The surface this binder covers on its target, a DUF4440 domain-containing protein from a Gemmatimonadota bacterium, spans one face of a helix, neighboring strands and two short loops. It is rich in arginine, with acidic and hydrophobic residues in between.

Target sequence: MRTSILLLATLLPVGAAQALAQATDEFVARETAVWQAVKDKQLDAFTAALDTSVVGVYADGIHTRAAEVASVRQANLRSFTLTEFATRRLDPRTTLLTYRAVVAGDAGGQDFSGTYWVASLWRQIGGRWRTVFHTEIKAP

Starting antibody Fv: VH: EVQLVESGGGLVQPGGSLRLSCAASGFDFDFNNMHWVRQAPGKGLEWVAVISGDGSDTAYADSVKGRFTISADTSKNTAYLQMNSLRAEDTAVYYCARDNEYDKSSLGYWGQGTLVTVSS VL: DIQMTQSPSSLSASVGDRVTITCRASQDVITLLAWYQQKPGKAPKLLIYSASRLQSGVPSRFSGSGSGTDFTLTISSLQPEDFATYYCQQGLDSPLTFGQGTKVEIK

Here is the predicted structure of the unmutated complex.
Amino acid sequence: MRTSILLLATLLPVGAAQALAQATDEFVARETAVWQAVKDKQLDAFTAALDTSVVGVYADGIHTRAAEVASVRQANLRSFTLTEFATRRLDPRTTLLTYRAVVAGDAGGQDFSGTYWVASLWRQIGGRWRTVFHTEIKAP
Amino acid sequence: EVQLVESGGGLVQPGGSLRLSCAASGFDFDFNNMHWVRQAPGKGLEWVAVISGDGSDTAYADSVKGRFTISADTSKNTAYLQMNSLRAEDTAVYYCARDNEYDKSSLGYWGQGTLVTVSS
Amino acid sequence: DIQMTQSPSSLSASVGDRVTITCRASQDVITLLAWYQQKPGKAPKLLIYSASRLQSGVPSRFSGSGSGTDFTLTISSLQPEDFATYYCQQGLDSPLTFGQGTKVEIK
């Protein structure tokens, strides 16, 4: 029992105390809700988080908002774990968020499971926070 | 120490204008949103407007849109609320408020308010 | 606009009582929910942000819980200085919106 607790603690992602502090950050909450919307197939909630000008950069190219929505519509995200958040305020209305994502899922028969390094920009536009940029780099 | 001091309230007739000021100190104005929130006598809180600290983004409550203009002068660390075409229902104490340090969704610091009375 | 409904509108309690105030959002606001205390003639004071985080300088008898649409402010042992009106506020999107308030009176 005691050894299992210590092993579990040593298996936690780096920065467990940092992850707790990150979990109270507003943009961590907003980003996590976007991933949950994808997992729960709540396409309207996902789409509402995106600004009309959003751009995503992926291994297969640059995606506009319509492409982001189309990708999520095809996705079957079975699980996700987001850790190692860092929040950087670039200006009063722009926040950069970086983190590690461990995901399980597939889209159109293609498995996208793995570990990713992720960046998102949140921007205040007309008093409302929306994602304007997203990118994912799959770890080896 | 964060401090916010409102000024410019007073008695005005319907259709008149007032300009409220919110002098801020104790923080980097460029990185914080400034809000106006009002409270009619005996009533609850109503959000009015927001401006980003650099002045680049604004939003307004529908009840004031087209009549009120929020602005900022970063060199003076001061936010303003220009209120035009005032109506009796605009009678309230007007507070300025700053967002919280790591939570832009909450209002961590408030001034003591300035009373605006719109009466014929 | 996201509507915030508080209950009760008012309550009476004795010093030392546990007090619970609820707030319901008309749509999912995640954890972007704040609680404020306002005493007569004074500005509101932030108590709780992000649904459950205690603002610096606020006594530990105040706590918040909830996510999504249902939220609770709890005062574990009411003190004479806690006689005030309490407001919840959603911070998901502008316009920021407040509950109607809950007046806490001492019996």

Heavy-chain residues are marked H:, light-chain residues L:, and target residues have no prefix. Numbering runs sequentially along each chain. All structures and effects on binding come from computation, not experiment. Each variant is built on and compared with the template, the best design so far.

## Variant 1

Problem: In CDR-H1, H:Phe31 lies against Arg89 and Asp91 and hydrogen-bonds to Arg89 through its backbone. In CDR-L1, L:Ile30 rests on Ala29 and Ala33. What happens to binding in the H:F31N + L:I30D variant?

Solution: It likely drops sharply, so the template stays. The model finds no reliable placement for the binder. Trading two hydrophobic side chains for polar ones probably sacrifices nonpolar contact, though neither swap can be blamed individually.

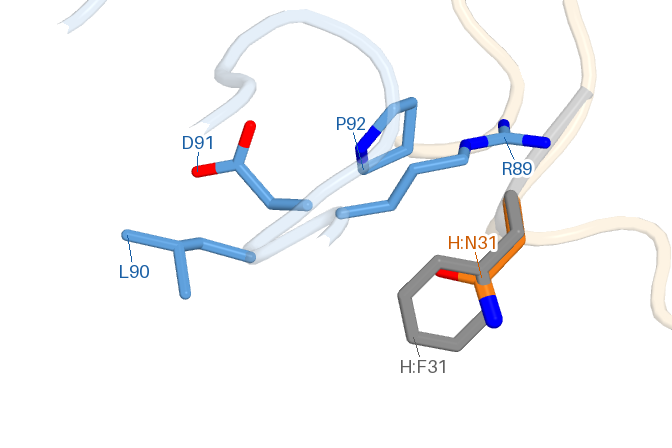
H:F31N, with the variant overlaid on the earlier pose, showing the old side chain in gray, the new in orange and target residues Arg89 to Pro92 in blue. Dashes in these pictures mark polar contacts in a single prediction; the text follows the consensus of the predictions, so the two can differ.

## Variant 2

Problem: H:Phe31 covers Arg89 and Asp91 at the end of a target strand. What does H:F31W do to binding?

Solution: It strengthens predicted binding, and this becomes the template. Tryptophan keeps both neighbors and reaches Pro92, while H:Ser52 gains contact with Arg93. The larger ring probably covers more of this patch.

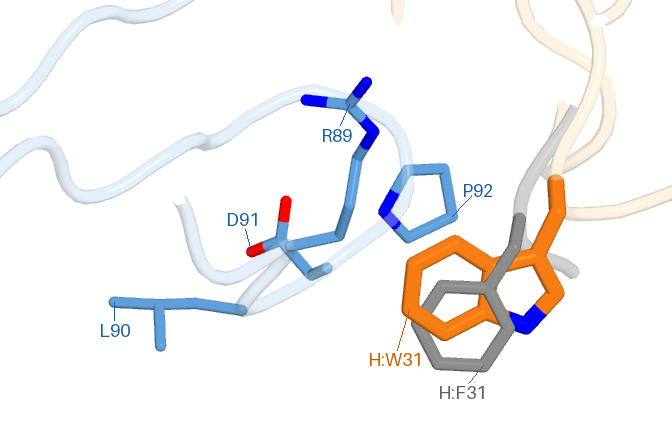
H:F31W beside target Arg89, Leu90, Asp91 and Pro92.

## Variant 3

Problem: H:Ser52, in CDR-H2, sits against Arg93. Does H:S52D reduce the binder's affinity for the target?

Solution: Yes, predicted affinity falls steeply, and the swap is dropped. The aspartate only grazes Arg93, H:Asp54 leaves Pro92, and H:Asp57 loses its hydrogen bond and contact with Gln124. Another negative charge beside those two aspartates may distort the loop, despite the arginine nearby.

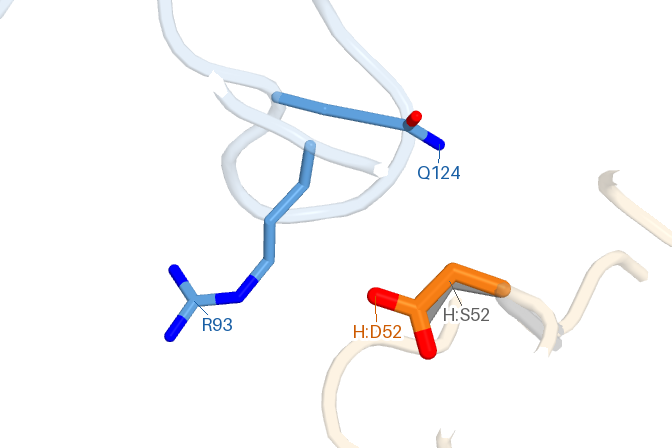
H:S52D with target Arg93 and Gln124.

## Variant 4

Problem: L:Ser94, in CDR-L3, nestles against Gly127, hydrogen-bonds to that residue's backbone, and bonds to Arg128 through its own. Is the L:S94Y variant predicted to improve on the template?

Solution: No, it is a large step backward and is discarded. No dependable bound arrangement emerges. Tyrosine is probably too bulky for a position so close to the target's backbone.

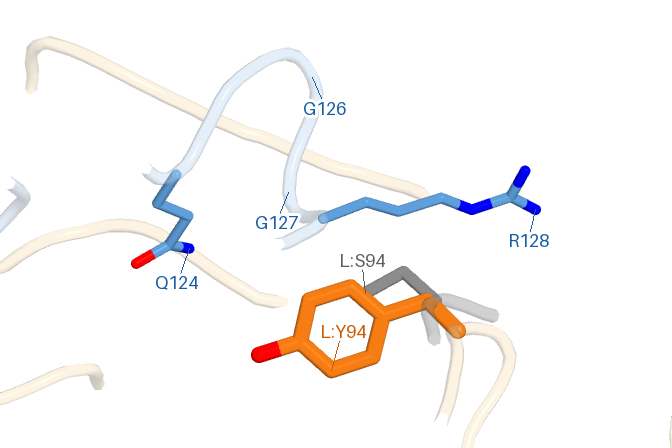
L:S94Y near target Gln124, Gly126, Gly127 and Arg128.

## Variant 5

Problem: H:Ser56 touches Arg93 and hydrogen-bonds to it. H:Lys104, in CDR-H3, makes a backbone hydrogen bond to Glu26. Would H:S56E + H:K104L be preferred over the template?

Solution: Yes, it is predicted to bind better, and both swaps carry forward. Leucine keeps the backbone bond and settles against Phe27, Arg89 and Trp129. H:Glu56 touches Arg93 without the hydrogen bond, while salt bridges form from H:Asp54 to Arg93 and from L:Arg53 to Asp25. Leucine plausibly suits the aromatic patch and avoids lysine's repulsion from Arg89, but the credit belongs to the pair.

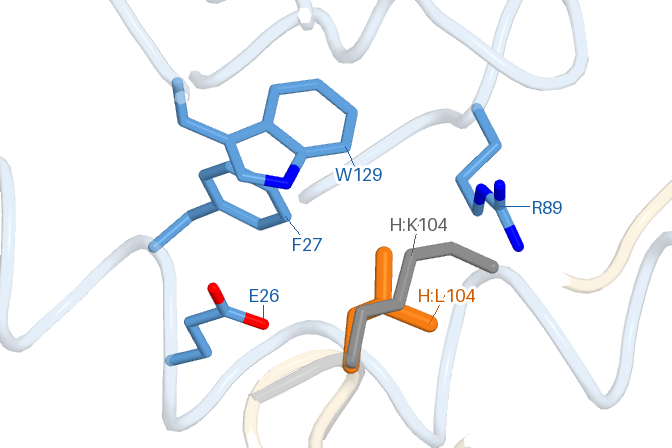
H:K104L with target Glu26, Phe27, Arg89 and Trp129, the old binder overlaid on the new pose.

## Variant 6

Problem: H:Thr58 only brushes Gly126 and Gly127. H:Leu104 contacts Phe27, Arg89 and Trp129 and bonds to Glu26 through its backbone. How would binding shift with H:T58L + H:L104V?

Solution: It would likely weaken, so the template stands. H:Leu58 remains marginal, and valine keeps Glu26 and Trp129 but loses Phe27 and Arg89. Its shorter reach is a plausible cause, although the swaps are not tested separately.

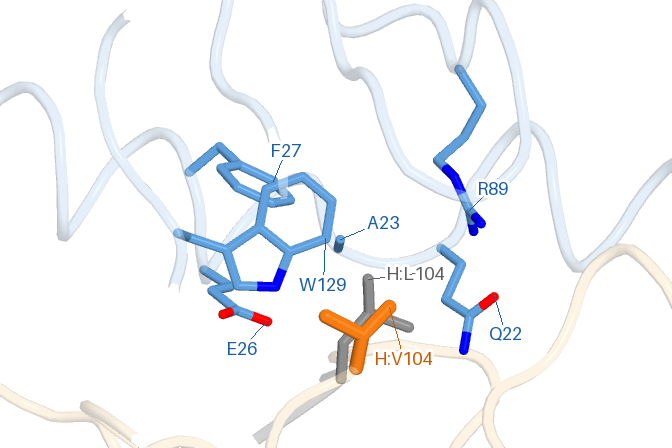
H:L104V amid target Glu26, Phe27, Arg89 and Trp129.

## Variant 7

Problem: H:Asp57 lies along Arg93, Gln124, Ile125 and Gly126, hydrogen-bonding to Gln124 and the backbone of Gly126 and Gly127. What happens to binding in the H:D57I variant?

Solution: It is expected to go far down, and aspartate stays. The model cannot place this binder with any certainty. Isoleucine's side chain accepts no hydrogen bonds, so it presumably leaves the target's loop without its polar partner.

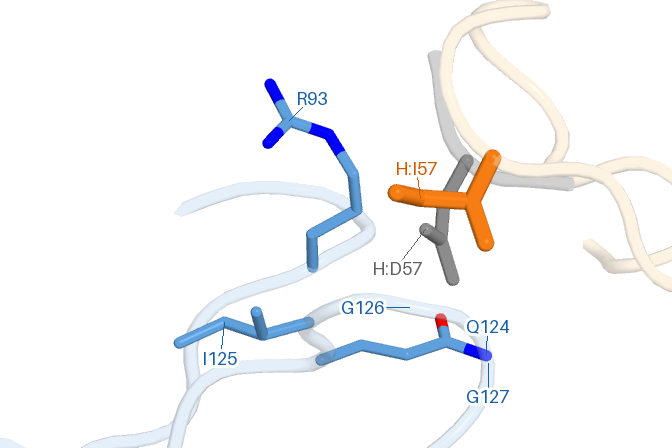
H:D57I with target Arg93 and Gln124 to Gly127.

## Variant 8

Problem: L:Pro95, in CDR-L3, has only slight contact with Arg128. What does L:P95D do to binding?

Solution: It greatly weakens predicted binding and is not kept. The aspartate finds no lasting partner on the target, and L:Ser94 loses its backbone bond to Arg128. Proline's rigid ring may hold the loop in shape for its neighbor.

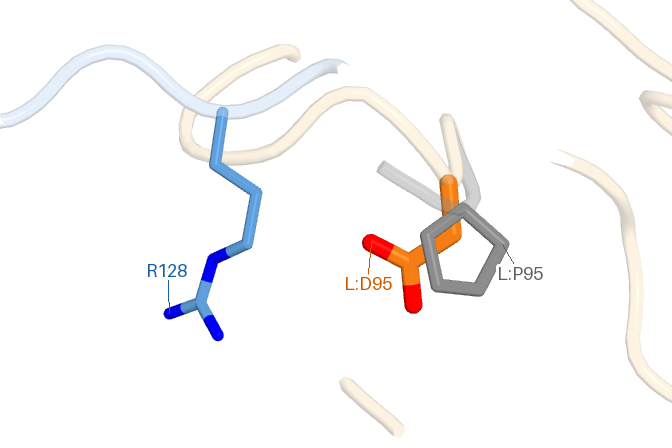
L:P95D near target Arg128.

## Variant 9

Problem: H:Asp103, in CDR-H3, sits near Glu26, which is also negatively charged. Does H:D103S reduce affinity?

Solution: No, predicted affinity increases, making this the new template. Serine hardly meets Glu26, but H:Ser105 regains a backbone hydrogen bond to it that the starting design had. Relieving the charge repulsion probably lets the loop settle against the helix.

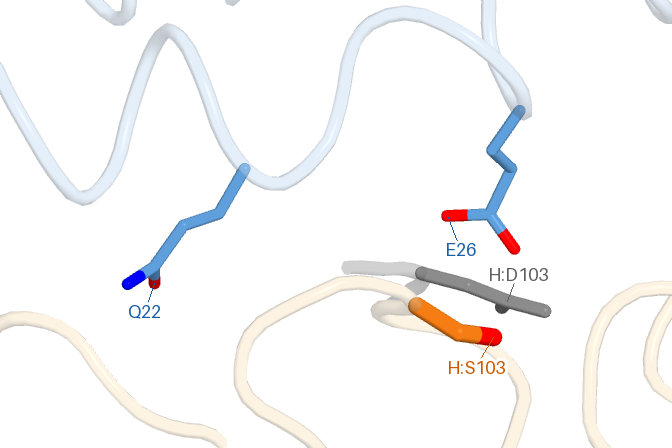
H:D103S with target Gln22 and Glu26.

## Variant 10

Problem: L:Ser94 fits against Gly127 and hydrogen-bonds to both Gly127 and Arg128. Is the L:S94R variant predicted to be an improvement?

Solution: No, it is a step backward, and serine remains. Arginine gives up those bonds, bonds to the Gly126 backbone instead, and lies against the like-charged Arg128. L:Asp93 shifts its salt bridge from Arg130 to Arg128. As with tyrosine, bulk seems unwelcome, and here repulsion may contribute.

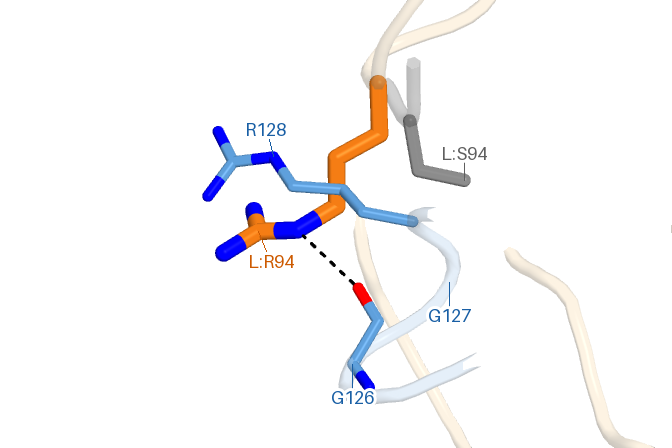
L:S94R beside target Gly126, Gly127 and Arg128.

## Variant 11

Problem: L:Leu92, in CDR-L3, hydrogen-bonds to Arg30 through its backbone. Would L:L92Y be preferred over the template?

Solution: No, neither is predicted to bind better, so the template holds. The backbone bond survives, which may explain the tolerance. Nearby changes seem to cancel: L:Ile30 trades Ala33 for Arg30, L:Asp93 gains a salt bridge to Arg128, and L:Ser94 loses a bond to Gly127.

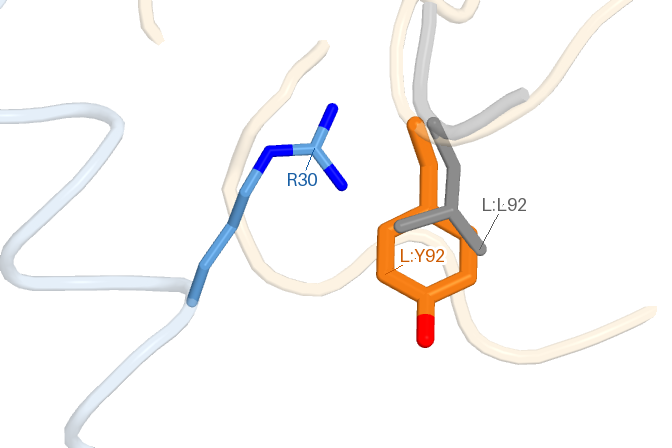
L:L92Y next to target Arg30.

## Variant 12

Problem: H:Trp31 spreads over Arg89, Asp91 and Pro92, with a backbone hydrogen bond to Arg89. How would binding shift with H:W31D?

Solution: It would probably weaken, and tryptophan stays. Aspartate retains only the backbone bond. H:Leu104 also loses a contact with Ala23, while H:Asp57 gains one with Arg93. No salt bridge to Arg89 appears, and this patch seems to favor a broad ring over a small charged group.

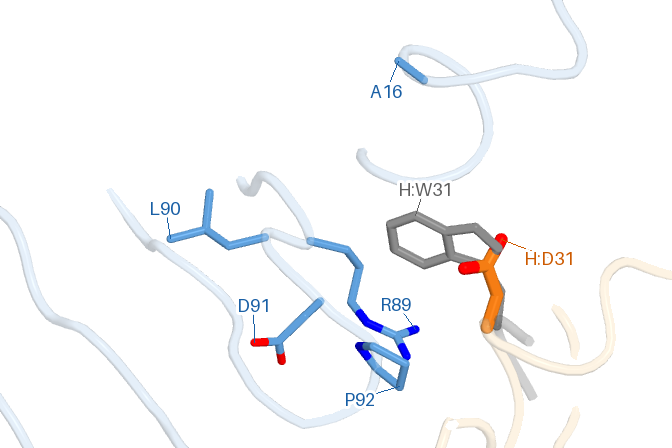
H:W31D with target Arg89, Leu90, Asp91 and Pro92.

## Variant 13

Problem: H:Asp54 touches Pro92 and forms a salt bridge with Arg93. H:Tyr102, in CDR-H3, skims Gln22 and Ala23. What happens to binding in the H:D54S + H:Y102R variant?

Solution: It likely goes down, so neither swap is kept. Arginine leans on Gln22, but serine makes no stable contact, and H:Glu56 parts from Arg93. The loosened hold on Arg93 may be responsible, though the pairing leaves that uncertain.

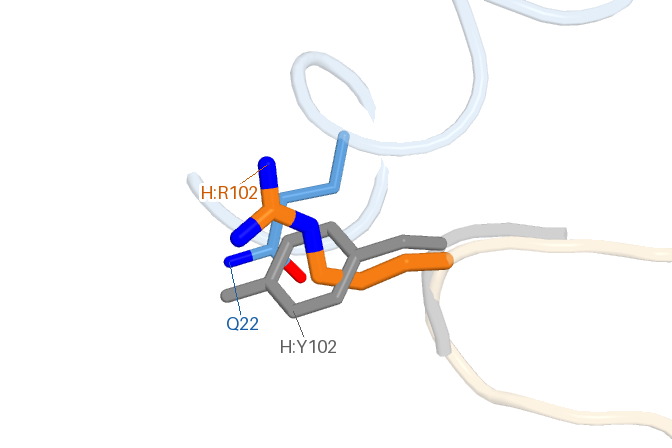
H:Y102R near target Gln22.

## Variant 14

Problem: H:Tyr102 sits at the interface's edge, just reaching Gln22 and Ala23. What does H:Y102H do to binding?

Solution: Nothing notable; predicted binding holds steady, and the template is unchanged. Histidine only grazes Gln22. Neither ring appears to contribute much here.

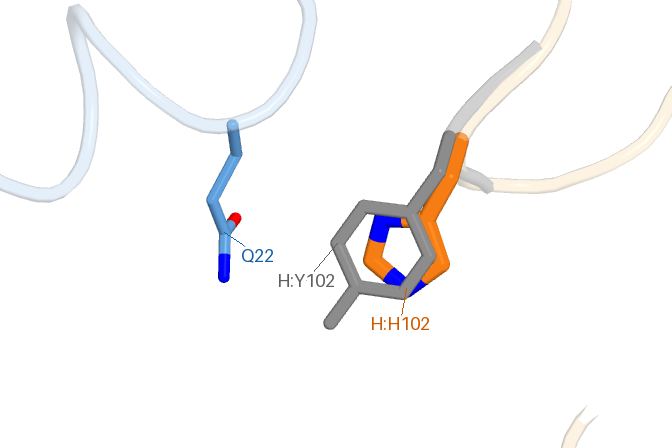
H:Y102H near target Gln22.

## Variant 15

Problem: H:Ser103 lightly touches Glu26, and L:Gly91, in CDR-L3, makes a backbone hydrogen bond to Arg30. Does H:S103G + L:G91Q reduce affinity?

Solution: Yes, computed affinity decreases, and the template stays. Both positions keep their contacts, and new hydrogen bonds join H:Tyr102 to Gln18 and L:Tyr49 to Gln22. However, H:Ser105 loses its bonds to Glu26, and H:Leu104 leaves Ala23. Glycine's flexibility or glutamine's bulk could be displacing CDR-H3.

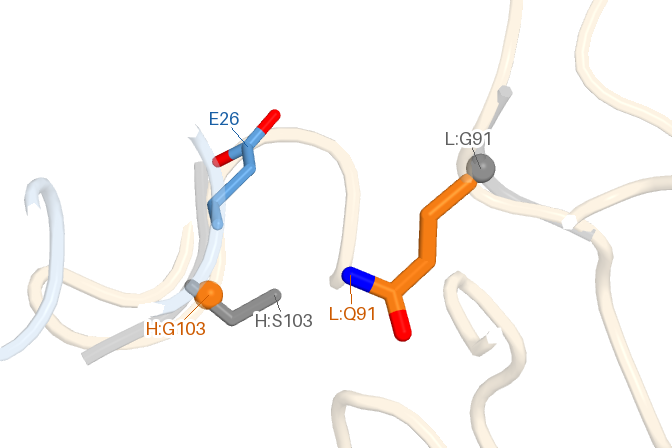
H:S103G + L:G91Q with target Glu26.

## What this target wants

The best design is variant 9, carrying H:F31W + H:S56E + H:D103S + H:K104L. It is predicted to bind far better than the starting design, with a confidently modelled interface.

Final sequence: VH: EVQLVESGGGLVQPGGSLRLSCAASGFDFDWNNMHWVRQAPGKGLEWVAVISGDGEDTAYADSVKGRFTISADTSKNTAYLQMNSLRAEDTAVYYCARDNEYSLSSLGYWGQGTLVTVSS VL: DIQMTQSPSSLSASVGDRVTITCRASQDVITLLAWYQQKPGKAPKLLIYSASRLQSGVPSRFSGSGSGTDFTLTISSLQPEDFATYYCQQGLDSPLTFGQGTKVEIK

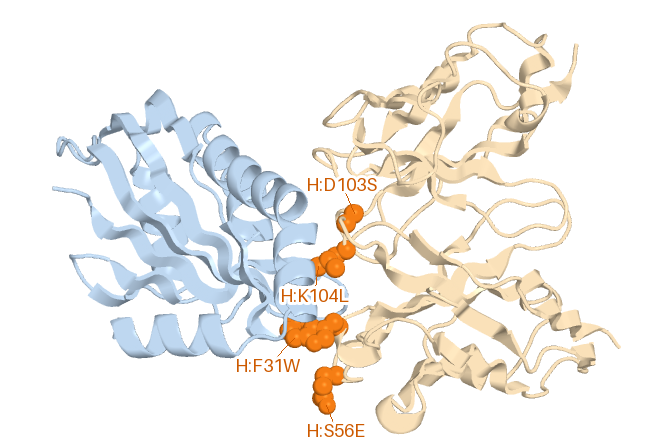
The final complex, with the target pale blue, the binder pale orange and the changed side chains as orange spheres.

The predictions favor a large aromatic at H:31 over Arg89, Asp91 and Pro92, and a small neutral residue at H:103, where H:104 and H:105 hydrogen-bond to Glu26. They favor aspartate at H:57 and serine at L:94 to grip the loop around Gly127, supported by proline at L:95. On evidence from paired swaps, they also lean toward leucine at H:104 against Phe27 and Trp129, aspartate at H:54 for Arg93, and a hydrophobic residue at L:30 for the helix alanines. Backbone bonds from L:91 and L:92 to Arg30, and salt bridges from L:Arg53 to Asp25 and L:Asp93 to Arg130, round out the modelled interface. L:92 tolerates tyrosine, and H:102 histidine.

The predictions disfavor bulk at L:94, a hydrophobic replacement at H:57 and negative charge at H:103. They also warn against adding acid simply because an arginine is close: aspartate at H:31, H:52 or L:95 lowers predicted binding each time.